# Designing a minibinder against ClpC1

An arginine sits beside a cluster of phenylalanines near the start of the ClpC1 chain, placing a positive charge next to an oily surface. This protein from Streptomycetaceae, the ATP-binding subunit of the ATP-dependent Clp protease, was the target of a 92-residue helical minibinder.

Target sequence, which may cover a single domain: MFEFFTDRARHAVTLAQDEAIALGHDFIGTEHLLLGLAGTDRSTAGEVLRKQGVEQARIRQETLRILEAAGVATTGGQGAKDALSSLGIDVEEIQRKADDNFGPGAFQYPRPTYTQDATKALEQTLSEAHALGHDRFGTEHILLGLLAAGEGRGLDVLNALEVDRAGLREAVLARVAGGAS

Starting binder: SSIYEKLFEAVLEKIGKINEELAQKIAFLMEAASIGIDLTEPDSLEFYYDQGKNILGNYREEYKKKNPELADFVEILEEIHEAEYEDLRAKL

Folding the sequences together gives this model.
Amino acid sequence: MFEFFTDRARHAVTLAQDEAIALGHDFIGTEHLLLGLAGTDRSTAGEVLRKQGVEQARIRQETLRILEAAGVATTGGQGAKDALSSLGIDVEEIQRKADDNFGPGAFQYPRPTYTQDATKALEQTLSEAHALGHDRFGTEHILLGLLAAGEGRGLDVLNALEVDRAGLREAVLARVAGGAS
Amino acid sequence: SSIYEKLFEAVLEKIGKINEELAQKIAFLMEAASIGIDLTEPDSLEFYYDQGKNILGNYREEYKKKNPELADFVEILEEIHEAEYEDLRAKL
């Protein structure tokens, strides 16, 4: 239907979804978009983040720390299992019984959905690309959109890692100006 | 592209003549919802449908009082999205 995203931007979004699932989250927030951007090799956003010392492993560790401090429950995978066990429910027995009656994998956790903050960051991606006169949207535009949205746990992670957001924006724009052509 | 994609784009073009920014936001977010989705896989199909429904529903509600004509066009997009879902689901 539409082909706004470059292949690397699509990969970053896919990786953000994979990261939310791996962390046991039932949501995809700006923190997961940031993880996806940092994890996308040979991308403008990934290179800029890495040059600022903001590597994916650091982002993931800080994401987990912030979410644990905020009391955000993990509702997928292990998190859902732990929550049910704390109520005295034997999740492994339920899983085995479901597998026995309906086949392996019959009990599955819901897929995560985008938060309002992540949706706003994606809307800002469009605005940032338009401001640059671009009609295809790369990882650089997603990162710019995340920064322009001004809210979300992705920005909290950057702040905790002591990343100057204005400096990060300038670094992205410098690369786009030099490498967009 | 499918008949649903062509109908969706046609209605989106009419939205764009009234509010180009809204049309572009809808197109962009619907693409984002489709990334990494295998529509032949039932859980992926449900995810795509739910995300598109939320995106379109939110814009319809936003414009309900602001510009009822735009809200009506977004509702038509919702109907096309649901029709596509029902057709794809029936083929699974």

The binder's first helix lay against the target's N-terminus, its second crossed the oily surface, and its third reached a target loop running from Arg111 to Tyr114. Each mutant was made from the best design so far. All structures and outcomes here were computed, not measured.

1. Phe28Met changed a residue in the binder's second helix whose ring rested against target Phe4, Phe5, Leu122, Thr125, Leu126 and Phe137. Against the starting design, predicted binding was far better, and the replacement was kept. Methionine still touched Phe4, Phe5, Leu122 and Phe137, while binder Gln24 gained contact with target Phe4 and Leu126. A flexible hydrophobic chain may have fitted this pocket more comfortably than a rigid ring.

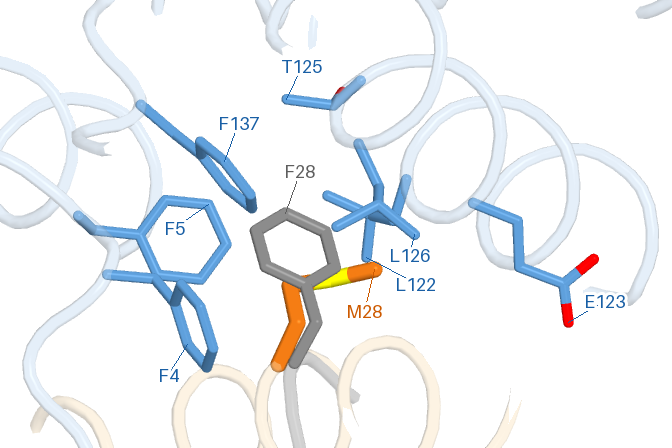
Phe28Met, with the old side chain in gray, the new one in orange and target residues, including Phe4, Phe5, Leu122 and Phe137, in blue. The close-ups each come from a single predicted structure, whose polar contacts are dashed; the text goes by what most predictions agree on, which may be fewer bonds.

2. Ala32Val enlarged a binder residue one turn along the helix, where alanine had touched target Phe5. Predicted affinity improved over the best design so far, and valine was carried forward. It kept Phe5 and also reached target Tyr114 and Leu122, probably filling hydrophobic space that alanine had left empty.

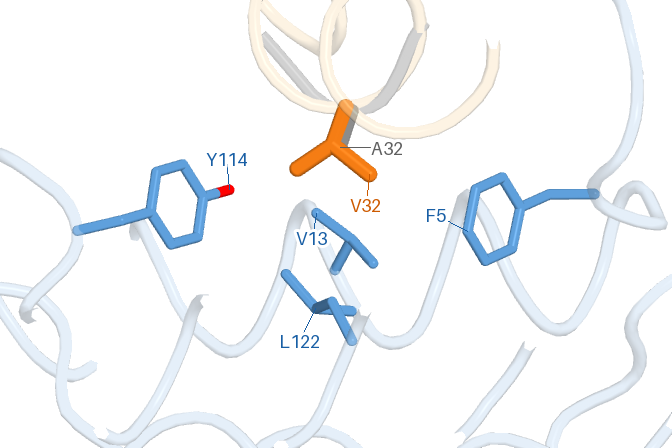
Ala32Val with target Phe5, Val13, Tyr114 and Leu122.

3. Glu31Tyr replaced a second-helix glutamate that lay along target Phe2 through Phe5, hydrogen-bonded to the backbone of Phe4 and Phe5, and formed a salt bridge with Arg10. With this replacement, modelled binding weakened sharply, so glutamate stayed. Tyrosine touched Phe2 and Phe5 but made none of the polar bonds. A neutral ring apparently could not stand in for a carboxylate, which can pair with both backbone amides and a positive charge.

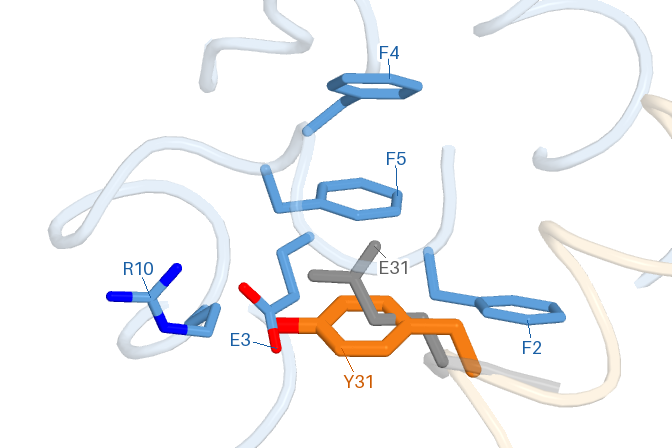
Glu31Tyr with target Phe2 through Phe5 and Arg10.

4. Met28Glu put a charge where the binder's methionine met target Phe4, Phe5, Leu122 and Phe137. The mutant was predicted to be a far less potent binder and was dropped. Glutamate retained only Phe5 and Phe137. Burying a carboxylate means stripping away its water, a cost this oily pocket probably could not repay.

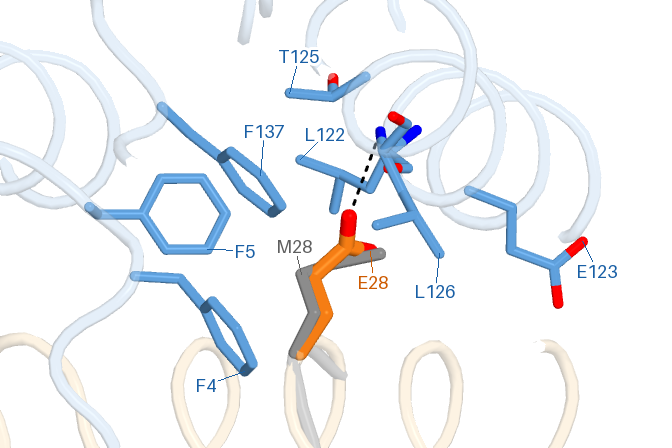
Met28Glu among target Phe4, Phe5, Leu122 and Phe137.

5. Ile37Gln altered the loop after the binder's second helix, where isoleucine had no lasting contact with the target. After the replacement, computed affinity was higher, making this the best design so far. Glutamine hydrogen-bonded to target Gln17, and among other shifts, binder Gln51 gained a bond to the backbone of target Tyr114. The new amide likely helped anchor the loop.

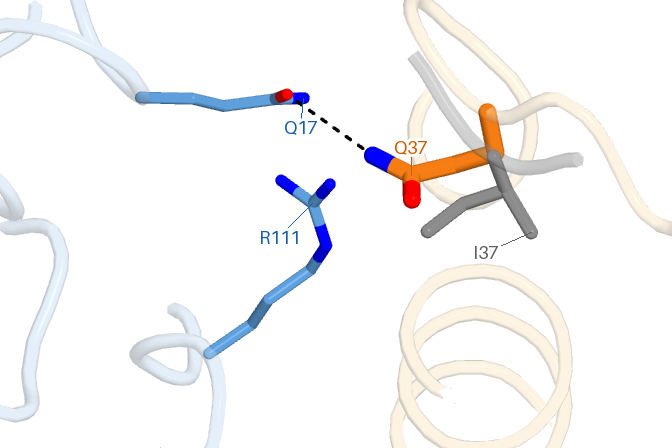
Ile37Gln with target Gln17 and Arg111.

6. Glu9Ile removed a glutamate in the binder's first helix that hydrogen-bonded to the backbone of target Met1. Under this change, predicted affinity held about steady, and it was not adopted. Isoleucine leaned on target Phe2, while binder positions 5 and 9 lost their bonds to Met1. The added packing may have roughly offset those losses.

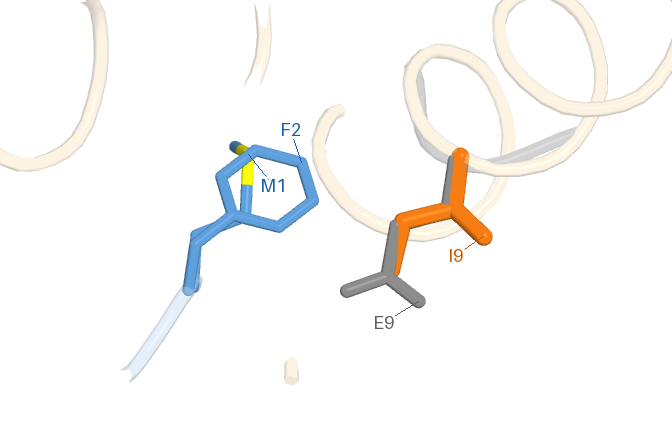
Glu9Ile beside target Met1 and Phe2.

7. Tyr59Arg replaced a tyrosine in the binder's third helix that hydrogen-bonded to target Glu123. Compared with the best design so far, the prediction was far worse, and tyrosine remained. Arginine formed a salt bridge with Glu123, but losses elsewhere included binder Leu29 against target Leu122 and binder Phe47 against target Ile28. The charge pair may have come at the expense of how the helices sat.

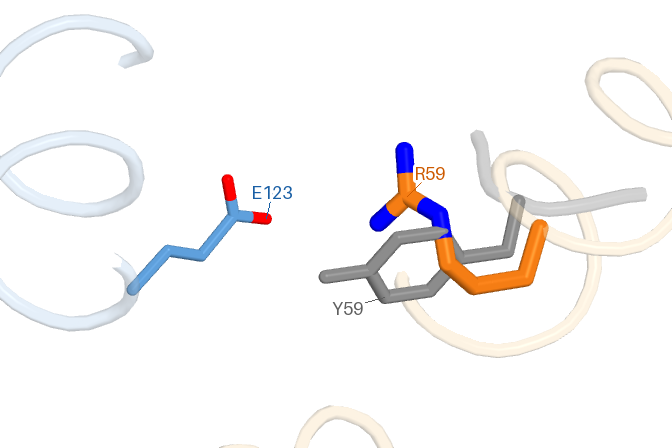
Tyr59Arg with target Glu123.

8. Phe8Val and Met28Arg came together. Binder Phe8, in the first helix, had no stable target contact by then, while Met28 nestled among target Phe4, Phe5, Leu122, Leu126 and Phe137. Predicted affinity declined steeply, and neither was kept. Valine touched target Phe2, and arginine lost Phe5 and Leu122. A charge in the pocket was the likely culprit, as with Met28Glu, although this pair could not isolate it.

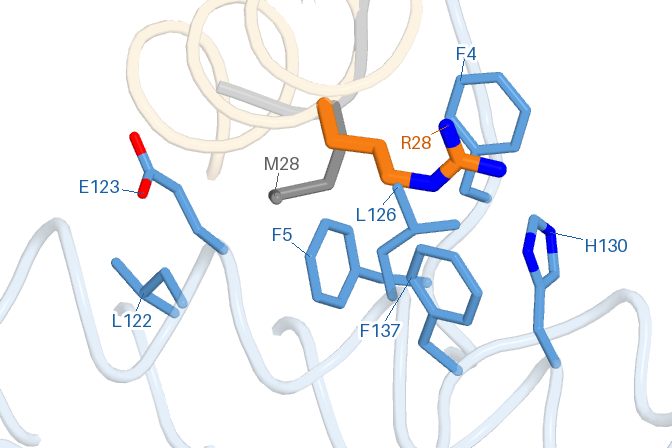
Met28Arg among target Phe4, Phe5, Leu122, Leu126 and Phe137.

9. Ser34Asp and Asp43Pro changed the binder's second and third helices. The serine had grazed target Arg10, and the aspartate had grazed target Gln108 and Arg111. With both replacements, modelled binding weakened, and the pair was set aside. Asp34 found no steady partner, while Pro43 rested on Arg111. Despite some gains elsewhere, binder Glu31 lost its bond to target Phe5 and binder Met28 lost target Leu126, suggesting that one or both changes disturbed the central contacts.

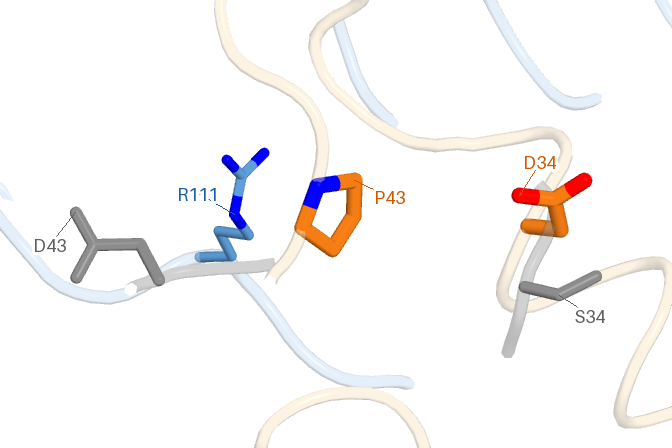
Asp43Pro and Ser34Asp with target Arg111, the old binder overlaid on the new pose.

10. Ala27Glu lengthened a small second-helix residue that sat against target Phe2 and Phe4. This was predicted to make the binder less potent, so alanine stayed. Glutamate touched the same rings, and binder Glu5 lost its bond to the backbone of target Met1. An acid was probably a poorer neighbor for those rings than a methyl group.

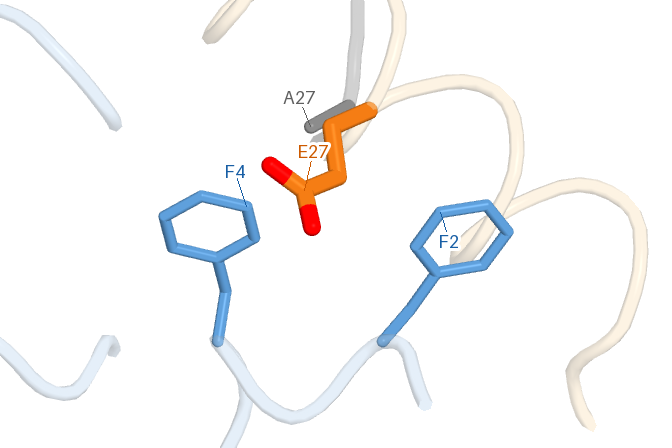
Ala27Glu beside target Phe2 and Phe4.

11. Gly36His added a side chain to a binder loop residue that only brushed target Thr14. Afterward, expected affinity was lower, and glycine was retained. Histidine settled against Thr14, while binder Glu9 lost its bond to target Met1. The contacts offered little explanation, though the loop may have needed glycine's backbone freedom.

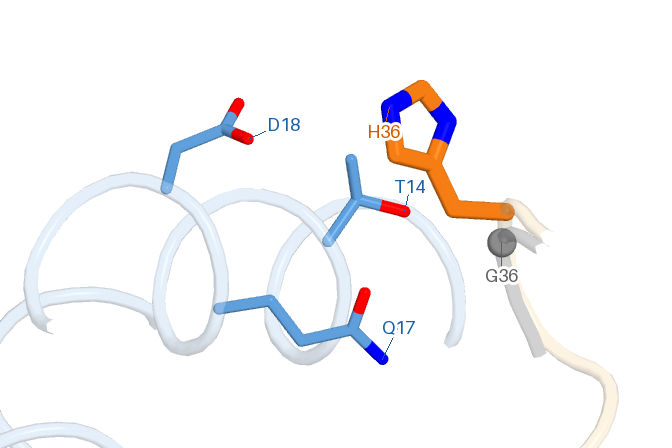
Gly36His with target Thr14, Gln17 and Asp18.

12. Glu31Tyr came up again, now in the binder carrying Gln37. The glutamate still touched target Glu3, bonded to the backbone of Phe4 and Phe5, and paired with Arg10. Under the replacement, computed affinity went far down, and the mutant was discarded. Tyrosine held only Phe5, and binder Met28 lost target Phe4. The extra loop anchor apparently could not compensate for the missing carboxylate.

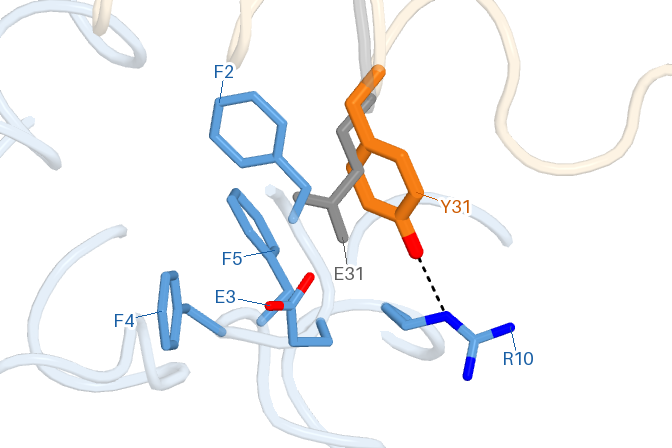
Glu31Tyr with target Phe2, Glu3, Phe4, Phe5 and Arg10.

13. Ala33Ile and Gln51Asn were paired. Binder Ala33, in the second helix, had no persistent target contact, while Gln51, in the third, touched target Thr113 and Tyr114 and bonded to the latter's backbone. Against the best design so far, predicted binding was better, and both were carried forward. Isoleucine pressed against Tyr114, and asparagine bonded to the backbone of target Pro112 and Tyr114. Added hydrophobic cover, a better-placed amide or both could have been responsible.

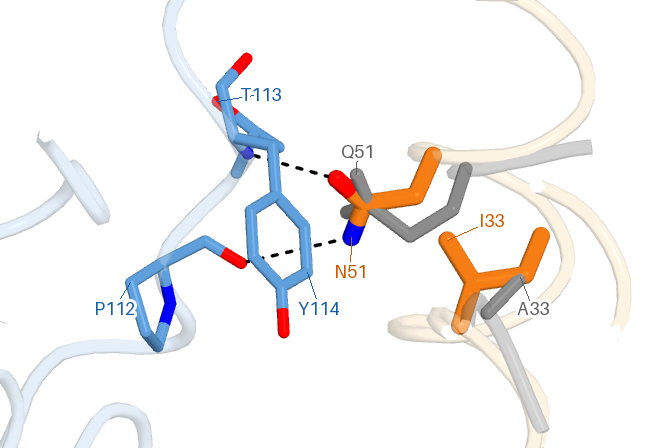
Gln51Asn and Ala33Ile with target Pro112, Thr113 and Tyr114.

14. Phe8Gln exchanged a ring in the binder's first helix, still without a steady target partner, for a polar side chain. Predicted affinity showed no real departure from the best design so far, and phenylalanine stayed. Glutamine merely skimmed target Phe2, suggesting that this position contributed little to the interface.

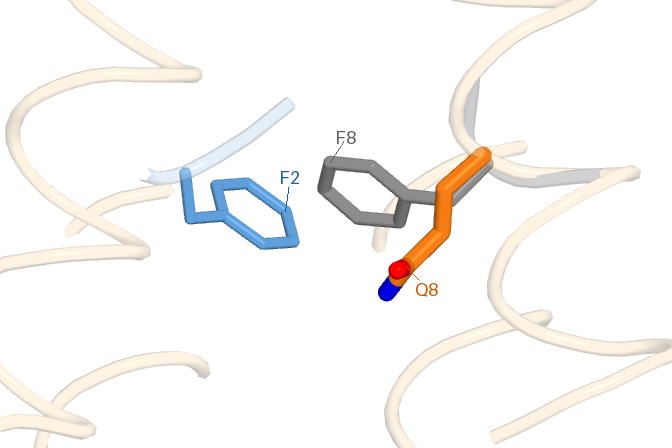
Phe8Gln near target Phe2.

15. Glu21Ile changed a residue early in the binder's second helix that scarcely reached target Ser127. With isoleucine there, modelled binding held about steady, and the replacement was left out. It made no lasting contact, so the position was probably too peripheral for a hydrophobic group to help.

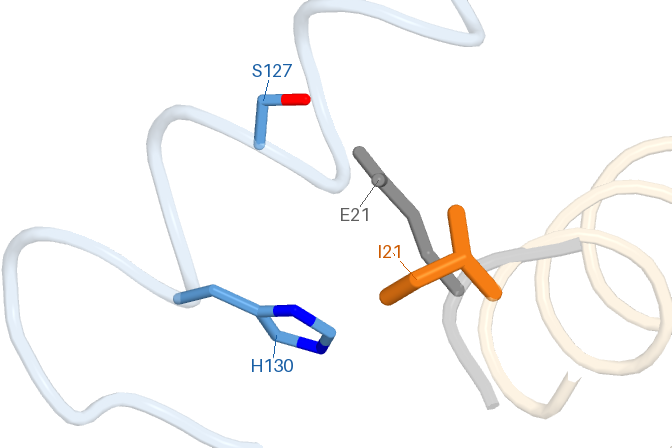
Glu21Ile with target Ser127 and His130.

16. Met30Val and Glu31Ala altered neighbors in the binder's second helix. Met30 had no stable target contact, whereas Glu31 engaged target Glu3, Phe4, Phe5 and Arg10. The pair was predicted to render the binder less potent and was not kept. Valine stayed clear of the target, and alanine touched only target Met1. Losing the glutamate's polar bonds was the likelier cause, in line with Glu31Tyr, but an effect of valine could not be excluded.

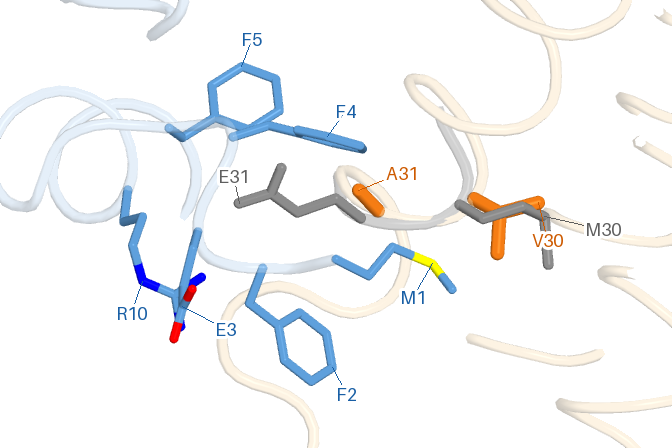
Glu31Ala and Met30Val with target Met1 through Phe5 and Arg10.

17. Lys25Arg and Asn54Gln changed a second-helix lysine that lay against target Glu123 and a third-helix asparagine that lightly touched target Thr113. After these replacements, computed affinity was about the same, and neither was adopted. Arginine added a salt bridge with Glu123, and glutamine bonded to the backbone of target Tyr114. These bonds may have been worth little more than the bonds to water they displaced.

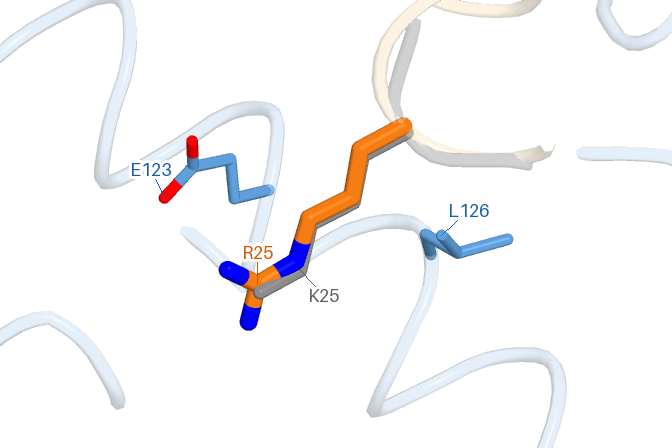
Lys25Arg with target Glu123 and Leu126.

The best design overall was mutant 13, which carried Phe28Met, Ala32Val, Ala33Ile, Ile37Gln and Gln51Asn. It was predicted to bind far better than the start, and its interface was modelled with confidence.

Final binder: SSIYEKLFEAVLEKIGKINEELAQKIAMLMEVISIGQDLTEPDSLEFYYDNGKNILGNYREEYKKKNPELADFVEILEEIHEAEYEDLRAKL

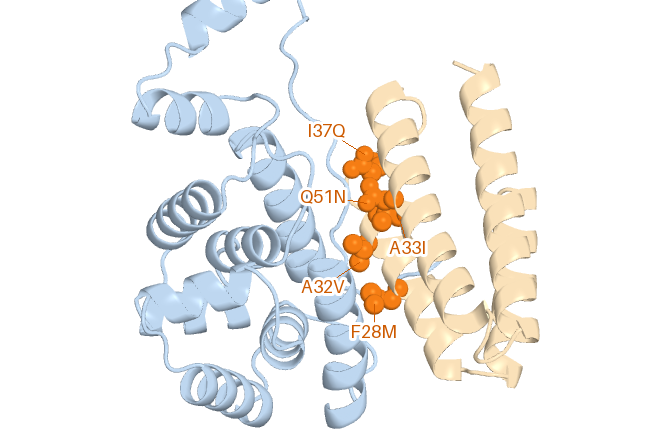
The final complex, with the target in pale blue, the binder in pale orange and side chains that differ from the start as orange spheres.

For this target, the predictions favored a hydrophobic helix face with one well-placed acid. Binder position 28 did best with methionine in the pocket lined by target Phe4, Phe5, Leu122 and Phe137, supported by valine at 32 and alanine at 27. Position 31 called for glutamate, linking the target's N-terminal backbone to Arg10.

Around that center, they favored binder Gln37 facing target Gln17, binder Tyr59 facing target Glu123, and the binder pair Ile33 and Asn51 against the target's Pro112 to Tyr114 loop. Single replacements at binder positions 8, 9 and 21, and the pair at 25 and 54, made little difference.

The predictions argued against a charge at binder position 28, an acid at 27, the loss of Glu31, histidine in place of Gly36, arginine at 59, and Asp34 combined with Pro43. A new salt bridge alone was no assurance of better predicted binding.